The target is 1,4-dihydroxy-2-naphthoyl-CoA hydrolase from Prochlorococcus marinus.

Target sequence: MKPADWLILQKKVRFGDCDSAGVIHFHNLLKWSHEAWEESIEIYGIPSQDIFPDFSIRKSQIIFPIVNCEANFLAPIKIGDLLKVKIVPHKINTHLFQVNSFFIKNGNKVAEGKIIHCSLDIDSRDKIELPDQLERWIEASNVSTNLKEC

Starting minibinder sequence: HLPPLADFRSFRLVINFTEDDFSNIYDVDLFMFVAERAARRAMRERAGTGVRDVDVTLTLDQEETAALRAAFEEARRQ

Folding the sequences together gives this model.
Amino acid sequence: MKPADWLILQKKVRFGDCDSAGVIHFHNLLKWSHEAWEESIEIYGIPSQDIFPDFSIRKSQIIFPIVNCEANFLAPIKIGDLLKVKIVPHKINTHLFQVNSFFIKNGNKVAEGKIIHCSLDIDSRDKIELPDQLERWIEASNVSTNLKEC
Amino acid sequence: HLPPLADFRSFRLVINFTEDDFSNIYDVDLFMFVAERAARRAMRERAGTGVRDVDVTLTLDQEETAALRAAFEEARRQ
Repeated sequence: MKPADWLILQKKVRFGDCDSAGVIHFHNLLKWSHEAWEESIEIYGIPSQDIFPDFSIRKSQIIFPIVNCEANFLAPIKIGDLLKVKIVPHKINTHLFQVNSFFIKNGNKVAEGKIIHCSLDIDSRDKIELPDQLERWIEASNVSTNLKEC
Repeated sequence: HLPPLADFRSFRLVINFTEDDFSNIYDVDLFMFVAERAARRAMRERAGTGVRDVDVTLTLDQEETAALRAAFEEARRQ
């Protein structure tokens, strides 16, 4: 399995993603940016419950609040479009990571997303080191030679 | 009147959250609500102006974030 397998994803634009004018709601760029890295870690081999809050009675001790986001709409995205979503995760420091998303339609970039997360202990509210699994995912993602094809 | 996103040639939105409000912004649904509300405000402010390129940067403090969370919770009850 090579980095492109978990860093290049797809999104089919559906009726529910769009307003009555047939164009996507703006927040979908950020929603899809977040979903893309969620999907990426699962394909890479990280179970969602290791990263996100426990869906049973047990609470997670680590949360990943968003400290910065950006979305850039560059061209129309409409119902029925098939988008390639290329993501680039990046460790900023011991407690911050960033994921850039590039939305490609027919070989052209039509939008961008960026989300910066902080790793935080939910009880103490201290900044804590990223989980080893996330650091490994980011490191493996930065050795890719196939991301240039997006 | 809210112009559709398609009326704009480019539309960039940046949101910075202060570190003091981290506990409020790990809920993905709240994050989406904040983003859409901010985008719609920027679009509404430019309705009828002929402006087609938008570049907006917001920095939200603790008071603003708490107000947005309250609005999100109210909208969810409906």

All structures and changes in binding described here are computational predictions, not experimental observations.

## Variant 1: Arg12Met and Phe17Thr

Both substitutions lie in the binder's first strand. Arg12 forms a salt bridge with target Glu70 and touches Asn72, while Phe17 rests against target Ile66 and Val67.

The modelled interface is essentially unchanged, so the starting design remains the parent sequence. Met12 keeps the Asn72 contact but loses the salt bridge. Thr17 gives up Ile66, keeps its backbone pairing with Val67 and adds a hydrogen bond to that backbone. Neither original side chain seems essential, although opposing effects could cancel.

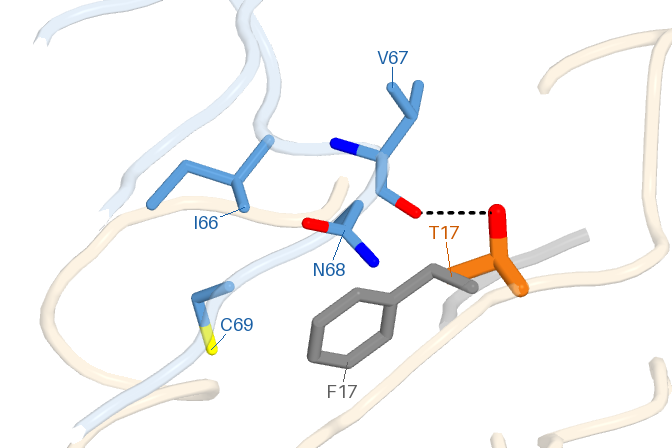
Phe17Thr beside target Ile66, Val67, Asn68 and Cys69, with the old side chain gray, the new one orange and target residues blue. Only one of the repeated predictions is pictured each time, with dashes for its possible hydrogen bonds; the text counts only contacts that most of the models share.

## Variant 2: Leu13Asp

Leu13, in the same binder strand, lies against target Phe26 and pairs with the backbone of Ala71.

With aspartate here, the modelled interface deteriorates sharply, and the substitution is dropped. The binder can no longer be placed reliably, so its contacts are unknown. A likely cause is the cost of burying a negative charge beside an aromatic ring.

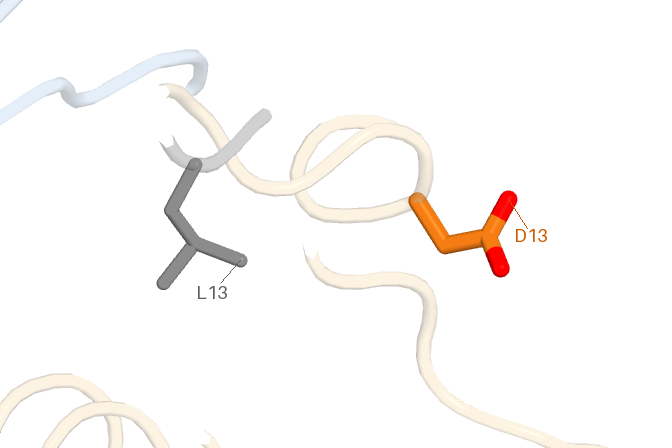
Leu13Asp, with the old binder overlaid on the new pose and no target residue near enough to draw.

## Variant 3: Leu13Val

Valine now replaces the same leucine, offering target Phe26 a shorter hydrocarbon side chain.

The modelled interface holds steady, and the parent sequence keeps leucine. Val13 still reaches Phe26 and preserves the backbone hydrogen bond with target Ala71. Taken with the aspartate result, this suggests that nonpolar character matters more here than exact length.

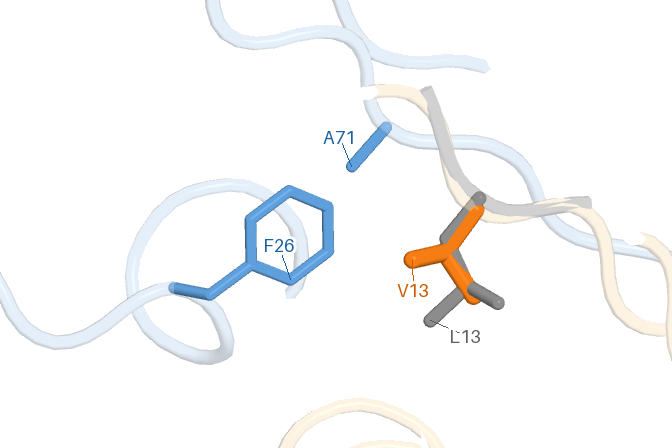
Leu13Val with target Phe26 and Ala71.

## Variant 4: Ile15Thr

Farther along the binder strand, Ile15 meets target Cys69 through both side-chain packing and a backbone hydrogen bond.

The modelled interface deteriorates greatly, so isoleucine stays. Thr15 retains the backbone bond and adds one to target Asn68, but no longer packs against Cys69. Threonine is branched like isoleucine, yet smaller and polar, and hydrogen bonding apparently cannot replace the lost hydrophobic contact.

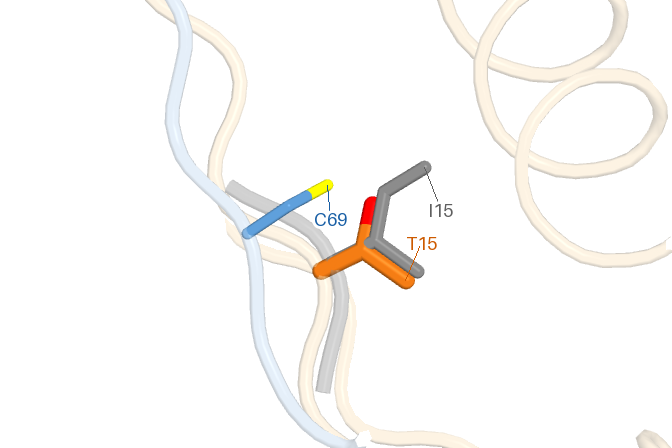
Ile15Thr next to target Cys69.

## Variant 5: Pro4Thr

Pro4 sits in the binder's N-terminal loop and has no lasting contact with the target.

Threonine improves the modelled interface, and this variant becomes the parent sequence. Thr4 settles against Asp19 and Ala21 in a target loop. The benefit probably comes from this added contact, perhaps helped by releasing the backbone from proline's ring.

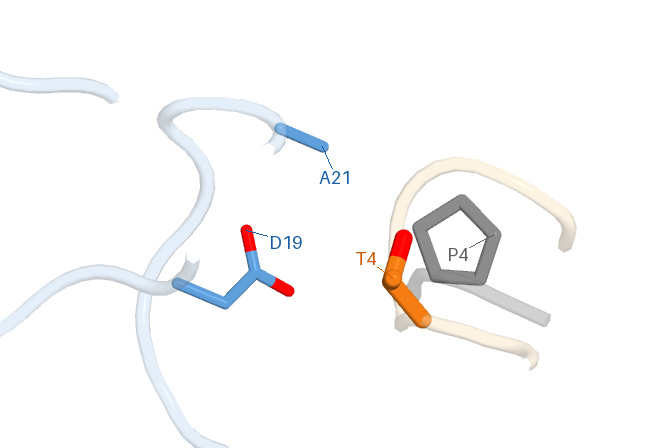
Pro4Thr with target Asp19 and Ala21.

## Variant 6: Arg40Tyr

Arg40, in the binder's first helix, only grazes target His25.

Tyrosine makes little difference to the modelled interface and is not retained. It finds no stable partner, and nearby binder Glu36 loses its hydrogen bonds to the target backbone at Phe26 and His27. New bonds from a binder loop to target Ile66 and Arg125 may compensate.

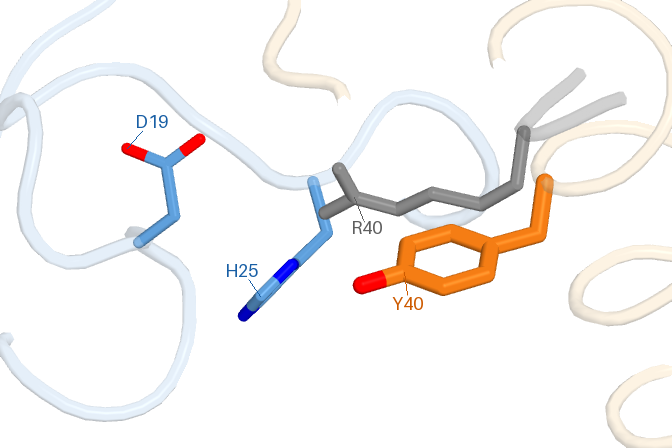
Arg40Tyr near target Asp19 and His25.

## Variant 7: Leu5Ala

From the binder's N-terminal loop, Leu5 reaches the aromatic side chains of target Phe26 and Phe73.

A large deterioration of the modelled interface follows, and leucine is kept. Ala5 touches Phe73 but not Phe26, and farther away binder Phe17 loses its backbone pairing with target Val67. Leucine may act as an anchor that helps seat the whole strand, a job for which a methyl group is too small.

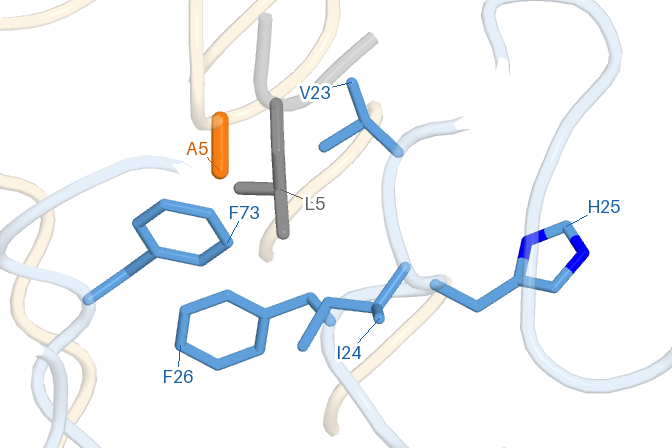
Leu5Ala among target Val23, Ile24, His25, Phe26 and Phe73.

## Variant 8: Phe22Met and Tyr26Val

These substitutions fall in the loop between the binder's first strand and helix. In the parent sequence, Phe22 brushes target Pro65 and Leu120, and Tyr26 leans on target Ile63.

The modelled interface is comparable, and neither is carried forward. Met22 nestles against target Val67, Cys118 and Leu120, while Val26 exchanges the Ile63 contact for a backbone hydrogen bond with target Ile66. This loop seems able to adopt alternative arrangements of similar value.

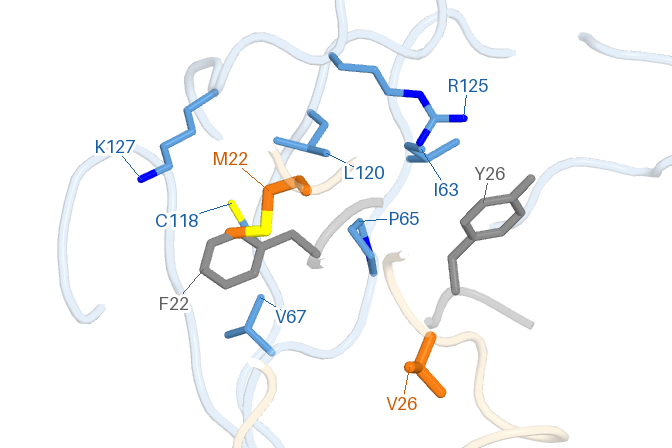
Phe22Met and Tyr26Val with target residues including Ile63, Pro65, Val67, Cys118 and Leu120.

## Variant 9: Thr4Leu

Leucine replaces binder Thr4, which contacts target Asp19 and Ala21.

The modelled interface neither improves nor deteriorates appreciably, so threonine stays. Leu4 touches the same residues despite having no hydroxyl group. The earlier gain therefore seems to come from reaching this target loop, or from removing proline, more than from threonine's particular chemistry.

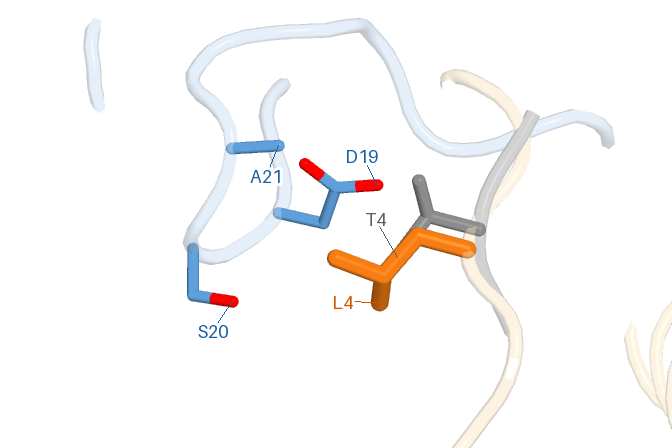
Thr4Leu beside target Asp19, Ser20 and Ala21.

## Variant 10: Leu5Glu and Ser23Glu

Two binder loop residues become acidic: Leu5, which sits against target Phe26 and Phe73, and Ser23, which lightly touches target Arg125.

The modelled interface deteriorates, and the pair is discarded. Glu5 still reaches both rings and adds target Val23, while Glu23 stays at the fringe of Arg125. A carboxylate in a hydrophobic patch is the likelier cause, though this variant alone cannot separate the substitutions.

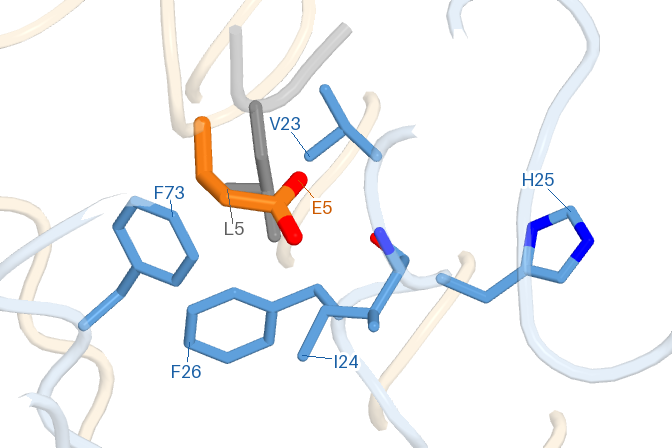
Leu5Glu with target Val23, Ile24, His25, Phe26 and Phe73.

## Variant 11: Ser23Glu

Binder Ser23, with its faint contact to target Arg125, now changes on its own.

No real change appears in the modelled interface, and serine remains. Glu23 only skims Arg125, a reminder that nearby opposite charges need not form a salt bridge. This result points to Leu5Glu as the source of the previous loss.

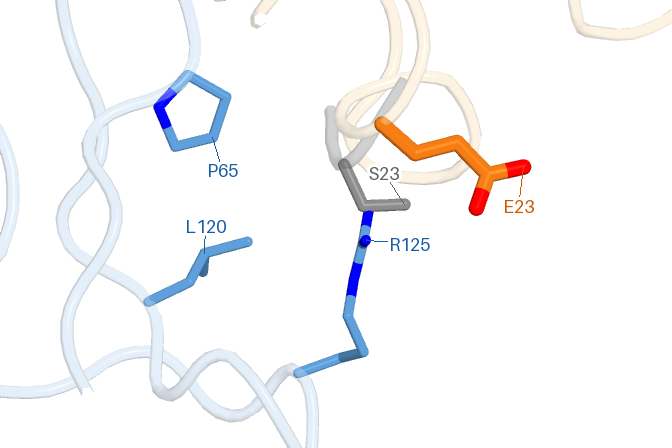
Ser23Glu near target Pro65, Leu120 and Arg125.

## Variant 12: Phe31Val

Phe31 projects from the binder's first helix into a hydrophobic patch formed by target Leu30, Ile66, Cys69 and Ile115.

The modelled interface improves, and Val31 joins Thr4 in the parent sequence. Valine touches only Ile66, so the contacts alone do not explain the gain. One possibility is that the bulky, rigid ring fits awkwardly and its removal lets the binder sit more comfortably.

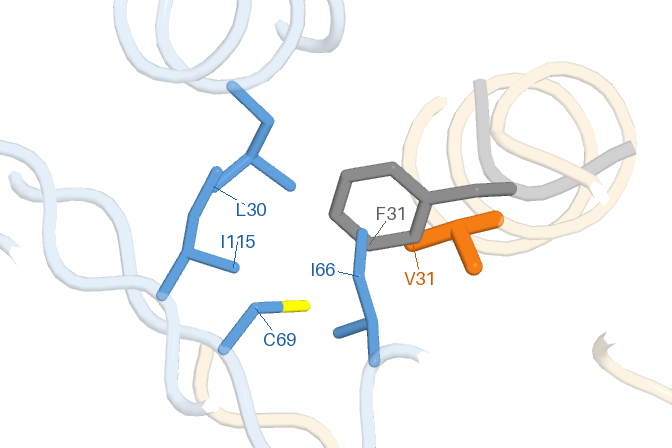
Phe31Val facing target Leu30, Ile66, Cys69 and Ile115.

## Variant 13: Phe11Ile

In the binder's first strand, Phe11 contacts target Phe26 and Phe73 and pairs with the Phe73 backbone.

Isoleucine leaves the modelled interface much as it was and is not adopted. Ile11 loses the packing against Phe73 but keeps both the backbone bond and the Phe26 contact. An aromatic ring appears optional here when another sizeable hydrophobic group takes its place.

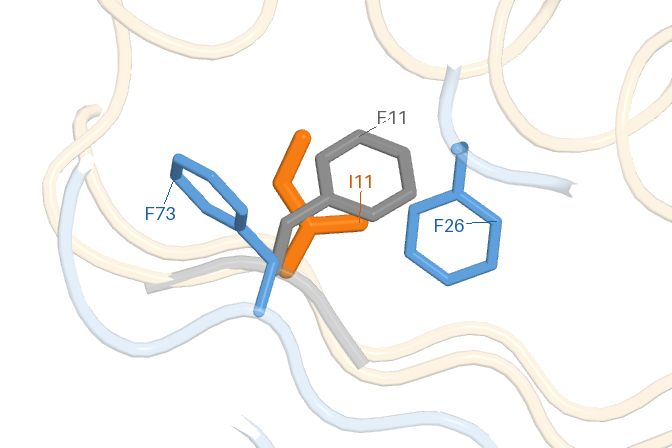
Phe11Ile with target Phe26 and Phe73.

## Variant 14: Val31Met

Binder Val31, whose only partner is target Ile66, gives way to the longer methionine.

The modelled interface stays level, and the parent sequence retains valine. Met31 reaches target Leu30, Ile66, Cys69 and Ile115, just as phenylalanine did. Touching these residues thus seems neither necessary nor harmful. Phenylalanine's drawback may be its shape, since flexible methionine can adapt where a ring cannot.

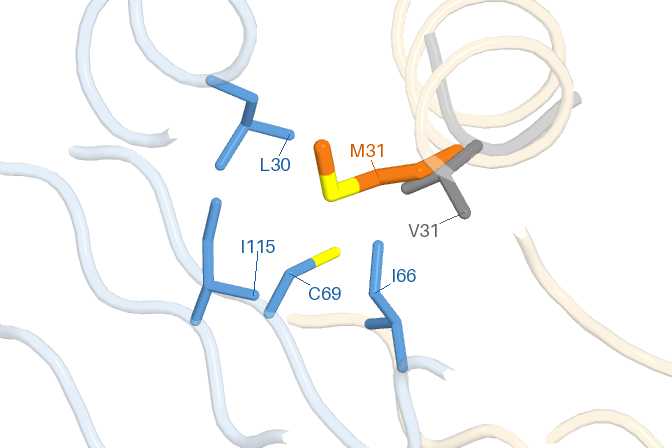
Val31Met among target Leu30, Ile66, Cys69 and Ile115.

## Variant 15: Met32Glu

Met32, on the binder helix, lies across His27, Leu30 and Lys31 of a target helix.

The effect on the modelled interface is negligible, so methionine stays. Glu32 keeps His27 and Lys31 but loses Leu30. These polar neighbours probably accommodate a charge more readily than the aromatic patch does, although no salt bridge with Lys31 is predicted.

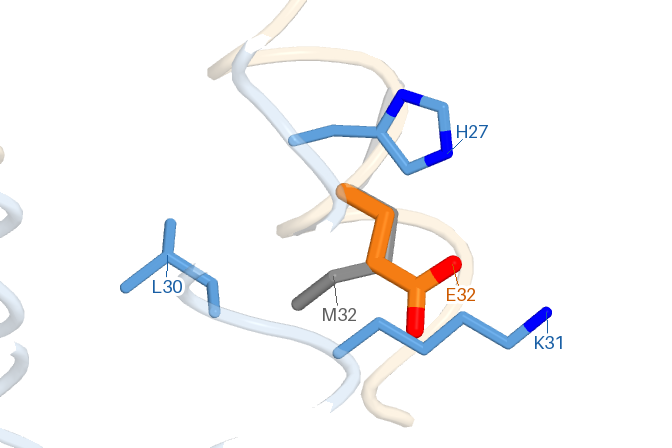
Met32Glu beside target His27, Leu30 and Lys31.

## Variant 16: Tyr26Pro and Met32Ala

In the current parent sequence, loop residue Tyr26 has no persistent target contact, while Met32 touches target His27, Leu30 and Lys31.

Together the substitutions improve the modelled interface slightly, and both enter the parent sequence. Pro26 forms a backbone hydrogen bond with target Ile66, and Ala32 keeps only His27. Proline may steady the loop and alanine may favor the helix, but neither can be credited alone. Val26 made the same backbone contact in variant 8 without a net gain.

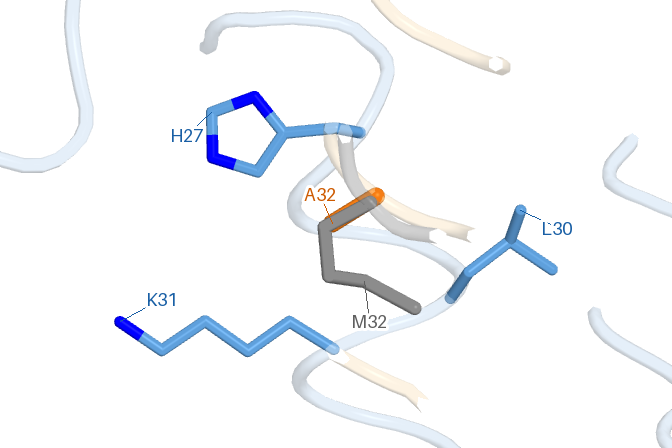
Met32Ala with target His27, Leu30 and Lys31.

## Variant 17: Asp21Pro

Asp21, in the loop after the binder's first strand, makes only glancing contact with target Arg125.

The modelled interface is about the same, and the parent sequence stands. Pro21 rests against Arg125 and hydrogen-bonds to it through the backbone, but neighbouring binder Phe22 loses target Pro65 and Val67. The stiffer loop may simply trade one set of contacts for another.

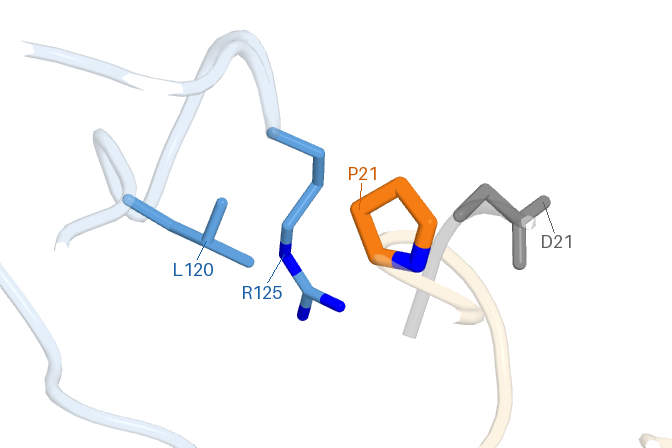
Asp21Pro near target Leu120 and Arg125.

## What this target wants from a binder

The best design is variant 16, which carries Pro4Thr, Tyr26Pro, Phe31Val and Met32Ala. Its modelled interface is greatly improved over that of the starting design, and its pose is predicted with confidence.

Final sequence: HLPTLADFRSFRLVINFTEDDFSNIPDVDLVAFVAERAARRAMRERAGTGVRDVDVTLTLDQEETAALRAAFEEARRQ

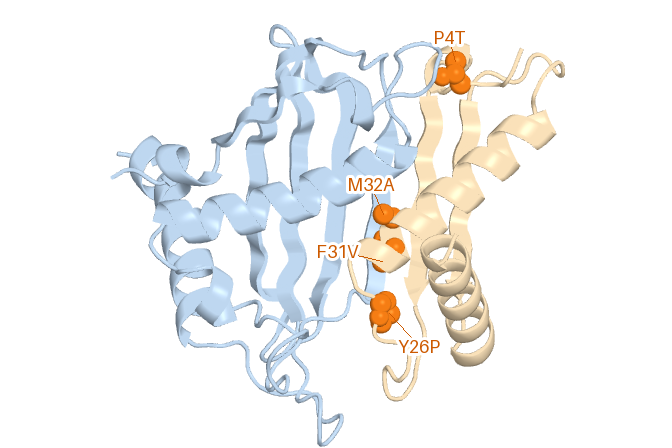
The whole final complex, with the target pale blue, the binder pale orange and side chains that differ from the start shown as orange spheres.

The predictions favor a binder strand whose residues 11, 13, 15 and 17 pair with the target backbone at Phe73, Ala71, Cys69 and Val67. Hydrophobic side chains appear to secure this pairing. Binder Leu5 covers target Phe26 and Phe73, supported at Phe26 by phenylalanine or isoleucine at position 11 and leucine or valine at position 13. Binder Ile15 supplies the packing against target Cys69.

Around this core, the predictions favor threonine or leucine over proline at binder position 4, and valine or methionine over phenylalanine at position 31. Pro26 with Ala32 adds a small predicted benefit. Binder Glu36 hydrogen-bonds to the target segment from His25 to His27, although no substitution tests its importance. Binder positions 12, 17, 21 to 23 and 40 tolerate the side chains tried.

The changes to avoid, according to the predictions, are a negative charge at binder position 5 or 13, trimming Leu5 to alanine, and a small polar residue in place of Ile15. Elsewhere, extra contacts do not reliably improve predicted binding, and how well a side chain suits its surroundings seems to matter more than how much of the target it touches.